The target is an NfeD-like C-terminal domain-containing protein from an unclassified Lactobacillus.

Target sequence: MDYNFDDRLLWESVILDKENFHDDRLRLNGIYYRYESRMPLKLGDTVIITGTKGNILILEKKMVGDSDVTF

Starting nanobody, numbered sequentially: EVQLVESGGGLVQPGGSLRLSCAASGRTSGVFMAAWFRQAPGQEREFVAGILLGIDRTLYADSVRGRFTNSRDNSKNTLYLQMNSLRAEDTAVYYCAALDPDRSIPGKRAQAYQYWGQGTLVTVSS

This is the structural model for those sequences.
């Protein structure tokens, strides 16, 4: 059964903090998820949930210092 | 501070194609998420497609997946929405929106977005 974190979590931004980020888990709405990320993650990072593989979240890290990011 | 201007809307027959443009100007300090929304008469704005700026990761609403494609041209500060196989239910005003995610935000919700264009009308009718 595939509920509570599929399409509803897609395109949500999350700021990683001590309450929601534990080594290899991300806690959202009381539920712990495994995740994959192309970039190393640390407390304070902002990530976007861009996909899922079962109960694994696919994350993309917002790049720091991108004040000149353009369309 | 960011100004968004859409263009490319018009009247098209079912099965036809249109390409919408969203030109950005002004300062983009930290803007990371962009999206297309649409609004049909009497309805709320609905998410159509999104893109993460700088890494080109995209998401499409189920209703348009396989028919619409996001793209961008950095050199022109422009996002594009290529719309193929258009249907009558695609008739709506299409809006470009942008956001700097500075907290946990549901990026499919129109209320999350900080900057908006004026909209461009797409009518799909025989």
């Amino acid at each position: 059964m595939d509920y509570n974190f599929d399409d509803r979590l897609l395109w949500e931004s999350v700021i990683l903090d001590k309450e929601n980020f534990h080594d290899d888990r991300l806690r959202l709405n009381g539920i712990y998820y495994r995740y994959e990320s192309r970039m190393p993650l640390k407390l304070g990072d902002t990530v976007i949930i861009t996909g899922t593989k079962g109960n694994i979240l696919i994350l993309e890290k917002k790049m720091v210092g991108d004040s000149d990011v353009t369309f | 501070e960011v100004q968004l201007v859409e263009s490319g809307g018009g009247l098209v027959q079912p099965g036809g194609s249109l390409r919408l443009s969203c030109a950005a100007s002004g300062r983009t300090s930290g803007v990371f998420m962009a999206a297309w929304f649409r609004q049909a008469p009497g309805q709320e704005r609905e998410f159509v497609a999104g893109i993460l700026l700088g890494i080109d990761r995209t998401l499409y609403a189920d209703s348009v997946r396989g028919r619409f494609t996001n793209s961008r041209d950095n050199s022109k500060n422009t996002l594009y929405l290529q719309m193929n196989s258009l249907r009558a239910e695609d008739t709506a005003v299409y809006y470009c929106a942008a956001l700097d995610p500075d907290r946990s935000i549901p990026g499919k919700r129109a209320q999350a977005y900080q900057y908006w264009g004026q909209g461009t009308l797409v009518t799909v009718s025989s």

Every structure and outcome here comes from a computer model of the interface, and none has been measured in a lab.

The first variant, P101W/R103L, scores far below the starting design, which remains the reference. In the binder's CDR3, Pro101 rests against target Thr46 and Lys62, while the backbone of Arg103 hydrogen-bonds to target Ser13. The variant cannot be placed reliably on the target. Tryptophan adds bulk and removes proline's backbone constraint, which may unsettle the loop, though Leu103 could also contribute.

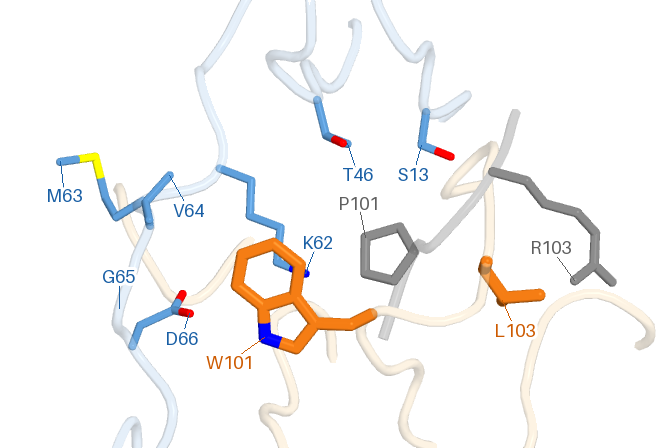
P101W/R103L laid onto the reference pose near target Ser13, Thr46 and Lys62, with old side chains gray, new ones orange and target residues blue. These views use one predicted model apiece and draw its polar contacts as dashes; the text counts only contacts that most of the models share.

A98S/S104Y is predicted to be severely damaging. In CDR3, Ala98 only grazes target Phe71, and Ser104 lies lightly along the target strand from Ser13 to Ile15. No convincing complex emerges. Such faint contacts do not explain the result, although tyrosine may need more room than serine leaves.

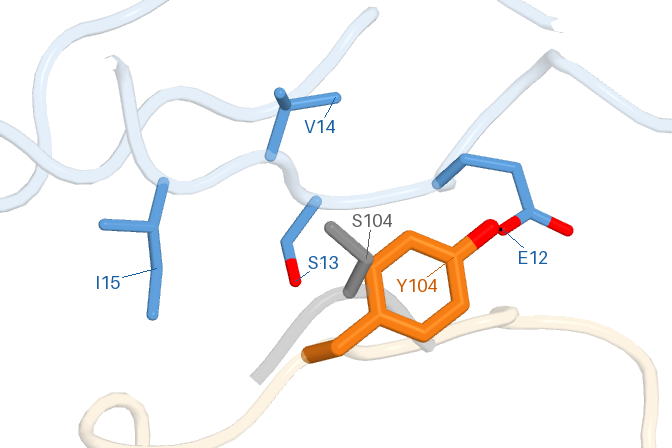
S104Y beside target Glu12, Ser13, Val14 and Ile15.

With P101L/K108R, predicted binding is much weaker, and the binder's position becomes uncertain. Lys108 in CDR3 had donated a hydrogen bond to the backbone of target Asp7 and leaned on target Leu10. Arginine keeps the charge and reach for that job, so suspicion falls more on the loss of the proline ring next to target Thr46 and Lys62.

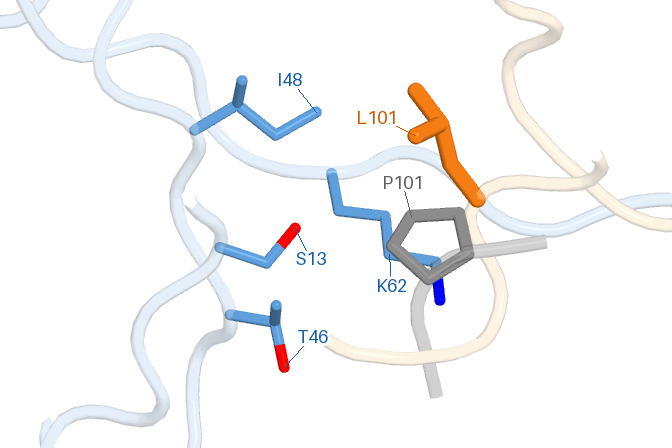
P101L among target Ser13, Thr46, Ile48 and Lys62.

R57G/K108W also falls far below the reference. Arg57 in CDR2 forms a salt bridge with target Glu60 and a hydrogen bond with target Thr50, despite sitting near the like-charged target Arg38. Glycine can supply neither interaction, and tryptophan at 108 is a poor mimic of the flexible, charged lysine that reaches target Asp7. Either loss could explain why the model finds no dependable arrangement.

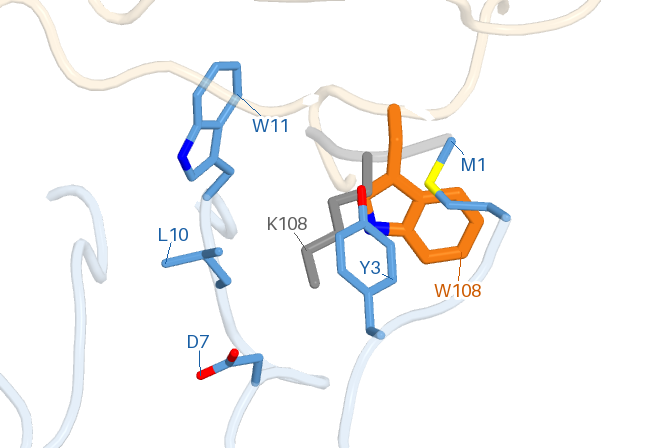
K108W near target Asp7, Leu10 and Trp11.

The pair F32D/I51Y is predicted to be highly damaging, leaving the binding mode unresolved. Phe32 in CDR1 covers target Ile48 and Lys62. Aspartate might seem a good partner for the lysine, but it removes an aromatic surface and puts a charge beside a nonpolar isoleucine. Ile51 in CDR2 hardly reaches target Trp11, so any harm from tyrosine there may arise within the nanobody.

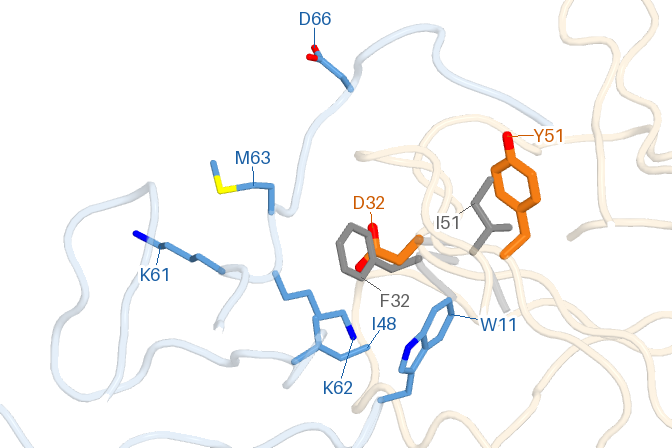
F32D/I51Y with target Trp11, Ile48, Lys61 and Lys62.

Predicted binding drops sharply for I51V/L52R, with no trustworthy placement. Valine only trims the binder's Ile51, but its neighbor Leu52 nestles against target Trp11, Ile48 and Glu60. Arginine could in principle pair with the glutamate, yet burying its charge against the other two residues is probably costly.

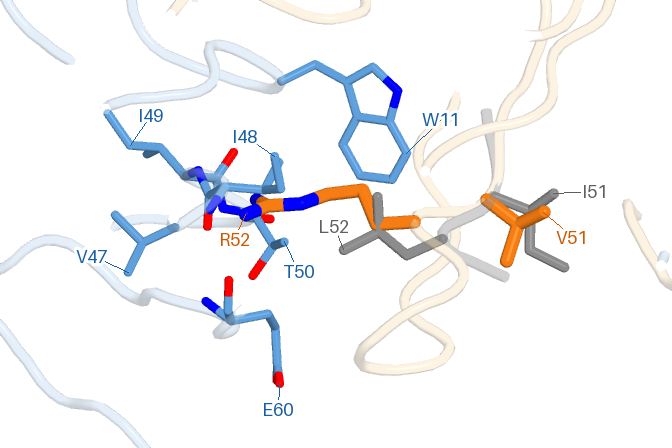
L52R/I51V laid onto the reference pose near target Trp11, Ile48 and Glu60.

L53M/L59I scores above the reference and takes its place. In CDR2, Leu53 touched target Val69 and Phe71, whereas Met53 touches only Phe71. Similarly, Leu59 touched target Leu10 and Trp11, and Ile59 keeps only Trp11.

The new contacts appear elsewhere. The binder's Val2 meets target Val69, Gly26 makes a backbone hydrogen bond with that same valine, and Arg27 settles against target Ser67, while the binder's Leu4 leaves Phe71. Flexible methionine may let the target's C-terminal stretch sit better along CDR1, but the two substitutions cannot be separated here. Both carry forward.

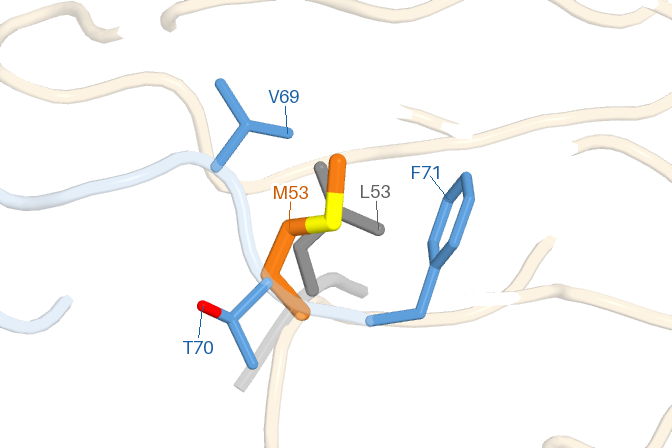
L53M next to target Val69, Thr70 and Phe71.

I51R/I105S is predicted to be very damaging. The binder's Arg51 is as peripheral to target Trp11 as isoleucine was. In CDR3, Ser105 keeps the backbone hydrogen bonds to target Ser13 and adds one through its side chain. CDR2 loses ground, however: Gly54 gives up a backbone hydrogen bond with target Phe71, and Arg57 stops packing against target Glu60, though it also moves clear of target Arg38. Arginine at 51 may distort that loop, and the extra hydrogen bond does not rescue the variant.

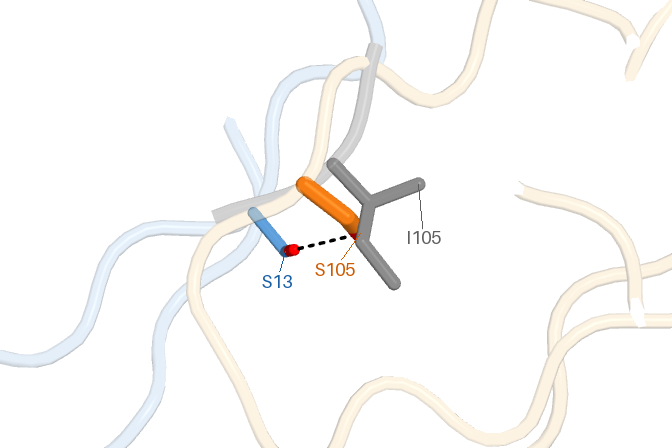
I105S beside target Ser13.

M53L/K108G lands far below the reference and yields no credible complex. The binder's Met53 had contacted target Phe71, and Lys108 lay across target Leu10 and Trp11. Leucine at 53 was compatible with the starting complex, so glycine is the likelier problem, as it removes the side chain at 108 and loosens the backbone.

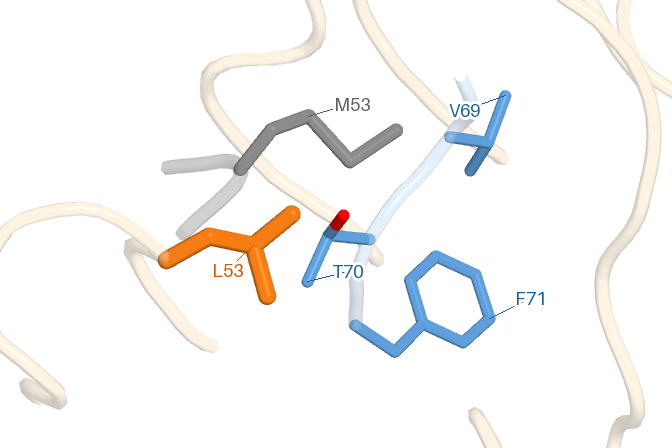
M53L near target Val69, Thr70 and Phe71.

For I51H/L52Y, predicted binding is far weaker and the geometry is uncertain. Tyrosine may be too large for the space the binder's Leu52 fills between target Trp11, Ile48 and Glu60. Histidine also puts a polar ring in place of Ile51, which has little contact with the target. Every change at 52 so far has come with one at 51, so their effects remain entangled.

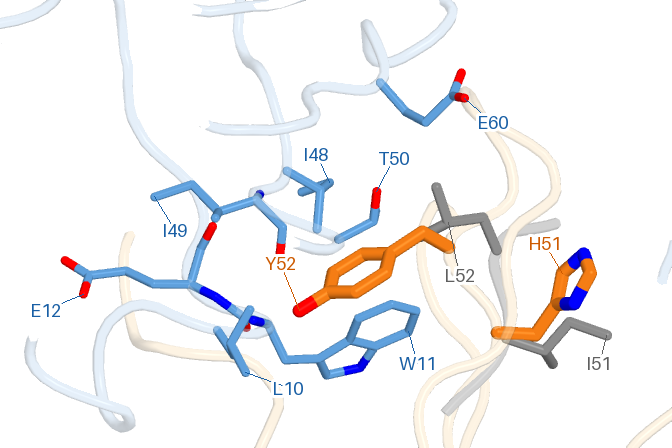
L52Y/I51H laid onto the reference pose near target Trp11, Ile48 and Glu60.

M53L/R103K scores below the reference. The binder's Leu53 still meets target Phe71, and Lys103 keeps the backbone hydrogen bond to target Ser13. Elsewhere, Leu4 returns to Phe71 and Arg57 gains a hydrogen bond to target Thr50. But Gly26 and Gly54 lose their backbone bonds to target Val69 and Phe71, respectively, and Arg27 leaves target Ser67. This partly reverses the shift seen with L53M/L59I, suggesting that methionine helps seat the target's tail, although an effect of Lys103 cannot be excluded.

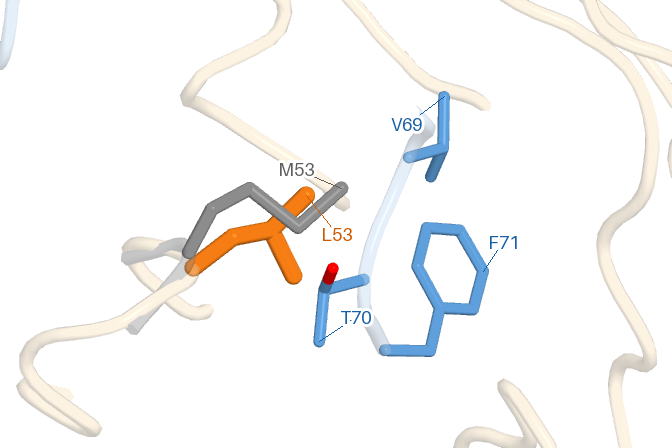
M53L against target Val69, Thr70 and Phe71.

R27W/P101V is predicted to be severely damaging, and the model cannot settle on a complex. In CDR1, Arg27 lies against target Ser67 and forms a salt bridge with target Asp68, which neutral tryptophan cannot reproduce. The binder's Pro101, here against target Ile48 and Lys62, is lost too. Valine is close to proline in size, so if this substitution contributes, backbone shape may matter more than bulk.

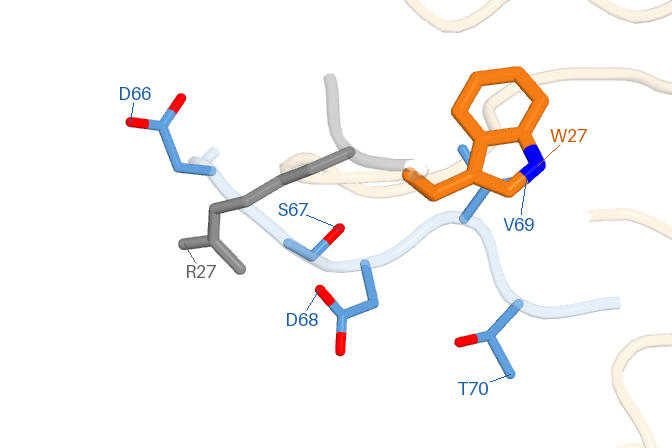
R27W laid onto the reference pose near target Asp66, Ser67 and Asp68.

I59F/D102I ranks far below the reference, without a reliable binding mode. The binder's Ile59 sits against target Trp11, where a rigid phenyl ring may fit less well than leucine or isoleucine. Asp102 in CDR3 only brushes target Ile15 and Lys62, so its contacts say little about the cost of making it hydrophobic.

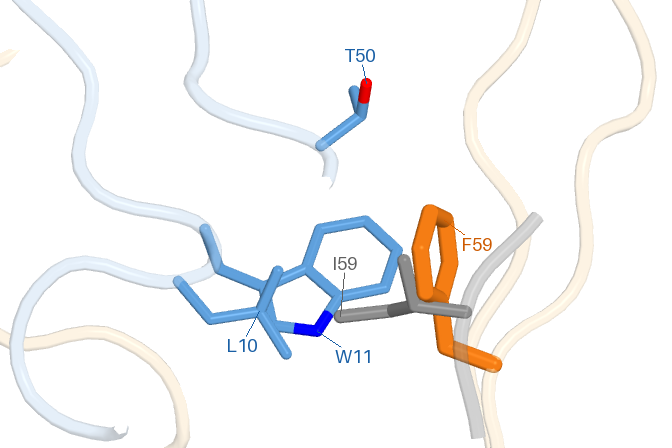
I59F with target Leu10, Trp11 and Thr50.

Predicted binding is stronger with P106N/K108R, which becomes the new reference. In CDR3, Pro106 scarcely met target Trp11 and Glu12, while Asn106 lies against Glu12. Lys108 had rested on target Leu10 and Trp11. Arg108 now hydrogen-bonds to the backbone of target Asp7, Arg8 and Leu10, and packs against Arg8 and Trp11.

Arginine's broad, positively charged guanidinium group is well suited to the carbonyls exposed at the end of this short target helix. That is a plausible source of the gain, though Asn106 may share the credit. It also strengthens the case that Leu101 was the trouble in P101L/K108R.

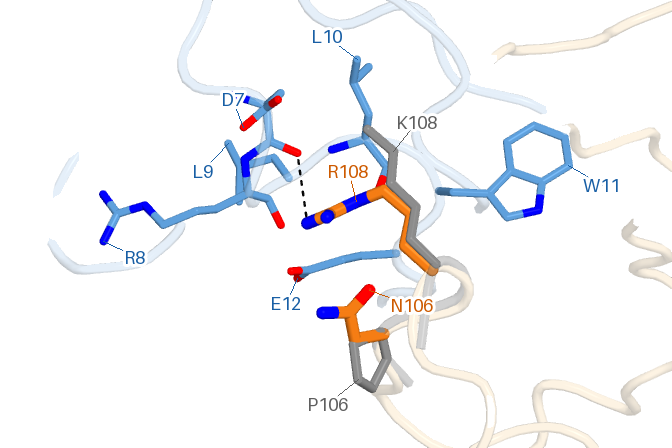
K108R/P106N along the target stretch from Asp7 to Glu12.

G26Q/G107Q is predicted to be highly damaging, with no well-defined complex. Both binder glycines pair backbone to backbone with the target, Gly26 with Val69 and Gly107 with Trp11. Glutamine has the same backbone groups, but its side chain may obstruct the close approach or disfavor the angles that glycine permits.

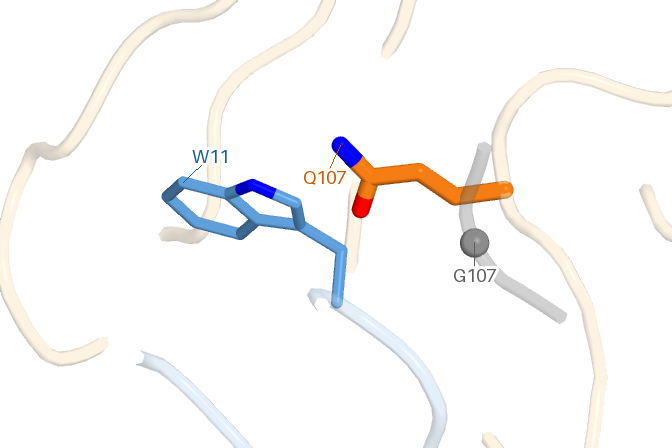
G107Q beside target Trp11.

D100Q/R103Y scores far below the reference and cannot be positioned with confidence. Asp100 in CDR3 forms a salt bridge with target Lys62, which uncharged glutamine cannot maintain. The binder's Arg103 engages target Ser13 through its backbone, so the contacts offer no clear reason why tyrosine would hurt.

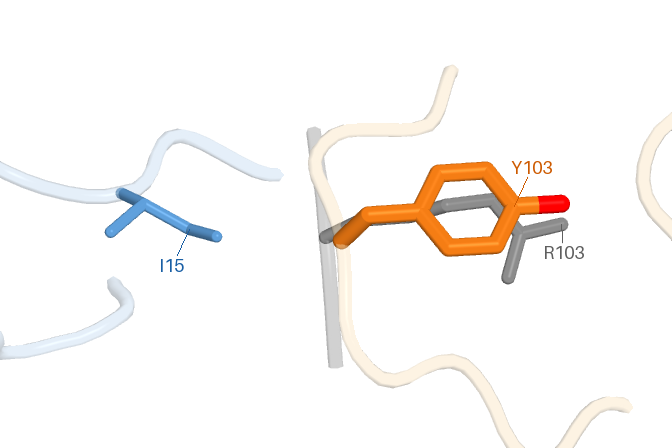
R103Y near target Ile15.

With D100T/S104N, predicted binding is weaker. In CDR3, Asn104 gains a hydrogen bond to the backbone of target Ile15, which serine only skimmed, and Ile105 gains contact with target Ser13. The binder's Leu4 also meets target Phe71. Against this, Thr100 hardly reaches target Lys62, Phe32 leaves target Lys61, and Gly54 loses its backbone bond to Phe71. The missing salt bridge at 100 probably contributes to the decline, outweighing the gains along with the other losses.

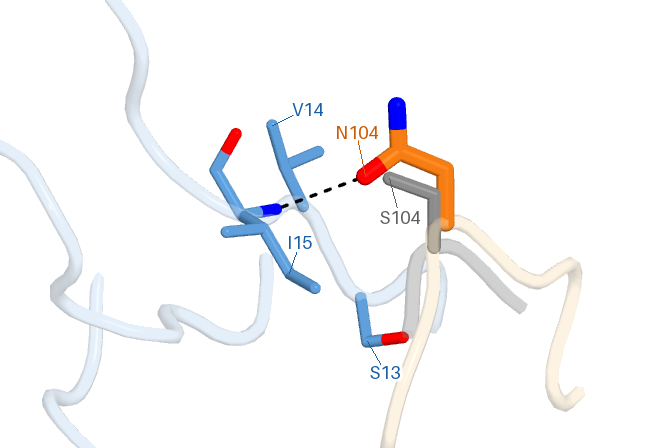
S104N alongside target Ser13, Val14 and Ile15.

The best design overall carries L53M/L59I/P106N/K108R. It scores above the starting nanobody, and its predicted interface is moderately confident.

Final sequence: EVQLVESGGGLVQPGGSLRLSCAASGRTSGVFMAAWFRQAPGQEREFVAGILMGIDRTIYADSVRGRFTNSRDNSKNTLYLQMNSLRAEDTAVYYCAALDPDRSINGRRAQAYQYWGQGTLVTVSS

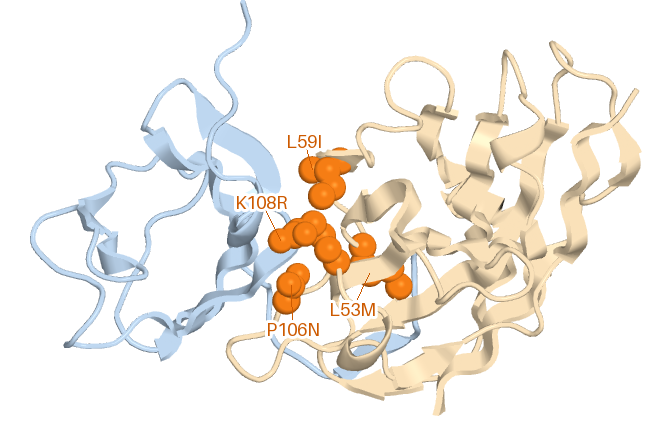
The final complex, with the target pale blue, the binder pale orange and side chains that differ from the start as orange spheres.

For this target, the predictions favor nonpolar cover over Trp11 and Ile48, supplied by the binder's Phe32, Met33, Phe47, Leu52 and Ile59. They also favor complementary charges around that patch: binder Arg57 for target Glu60, Asp100 for Lys62, and Arg27 for Asp68. CDR3 does best pairing its backbone with target Trp11 and Ser13, with proline at 101, glycine at 107, and Asn106 together with an Arg108 that reaches the end of the target helix. The target's tail is held by Met53 against Phe71 and by backbone bonds from Gly26 and Gly54. Phe71 also reaches framework residues that are normally buried in a nanobody, so that part of the model deserves caution.

The predictions argue against putting charges or larger rings into the nonpolar patch, removing salt bridges, or replacing Ile51, Pro101 or the backbone-pairing glycines at 26 and 107. Since the substitutions all come in pairs, these preferences are inferences. The changes that fare best preserve the existing backbone pairing and refine the side chains around it.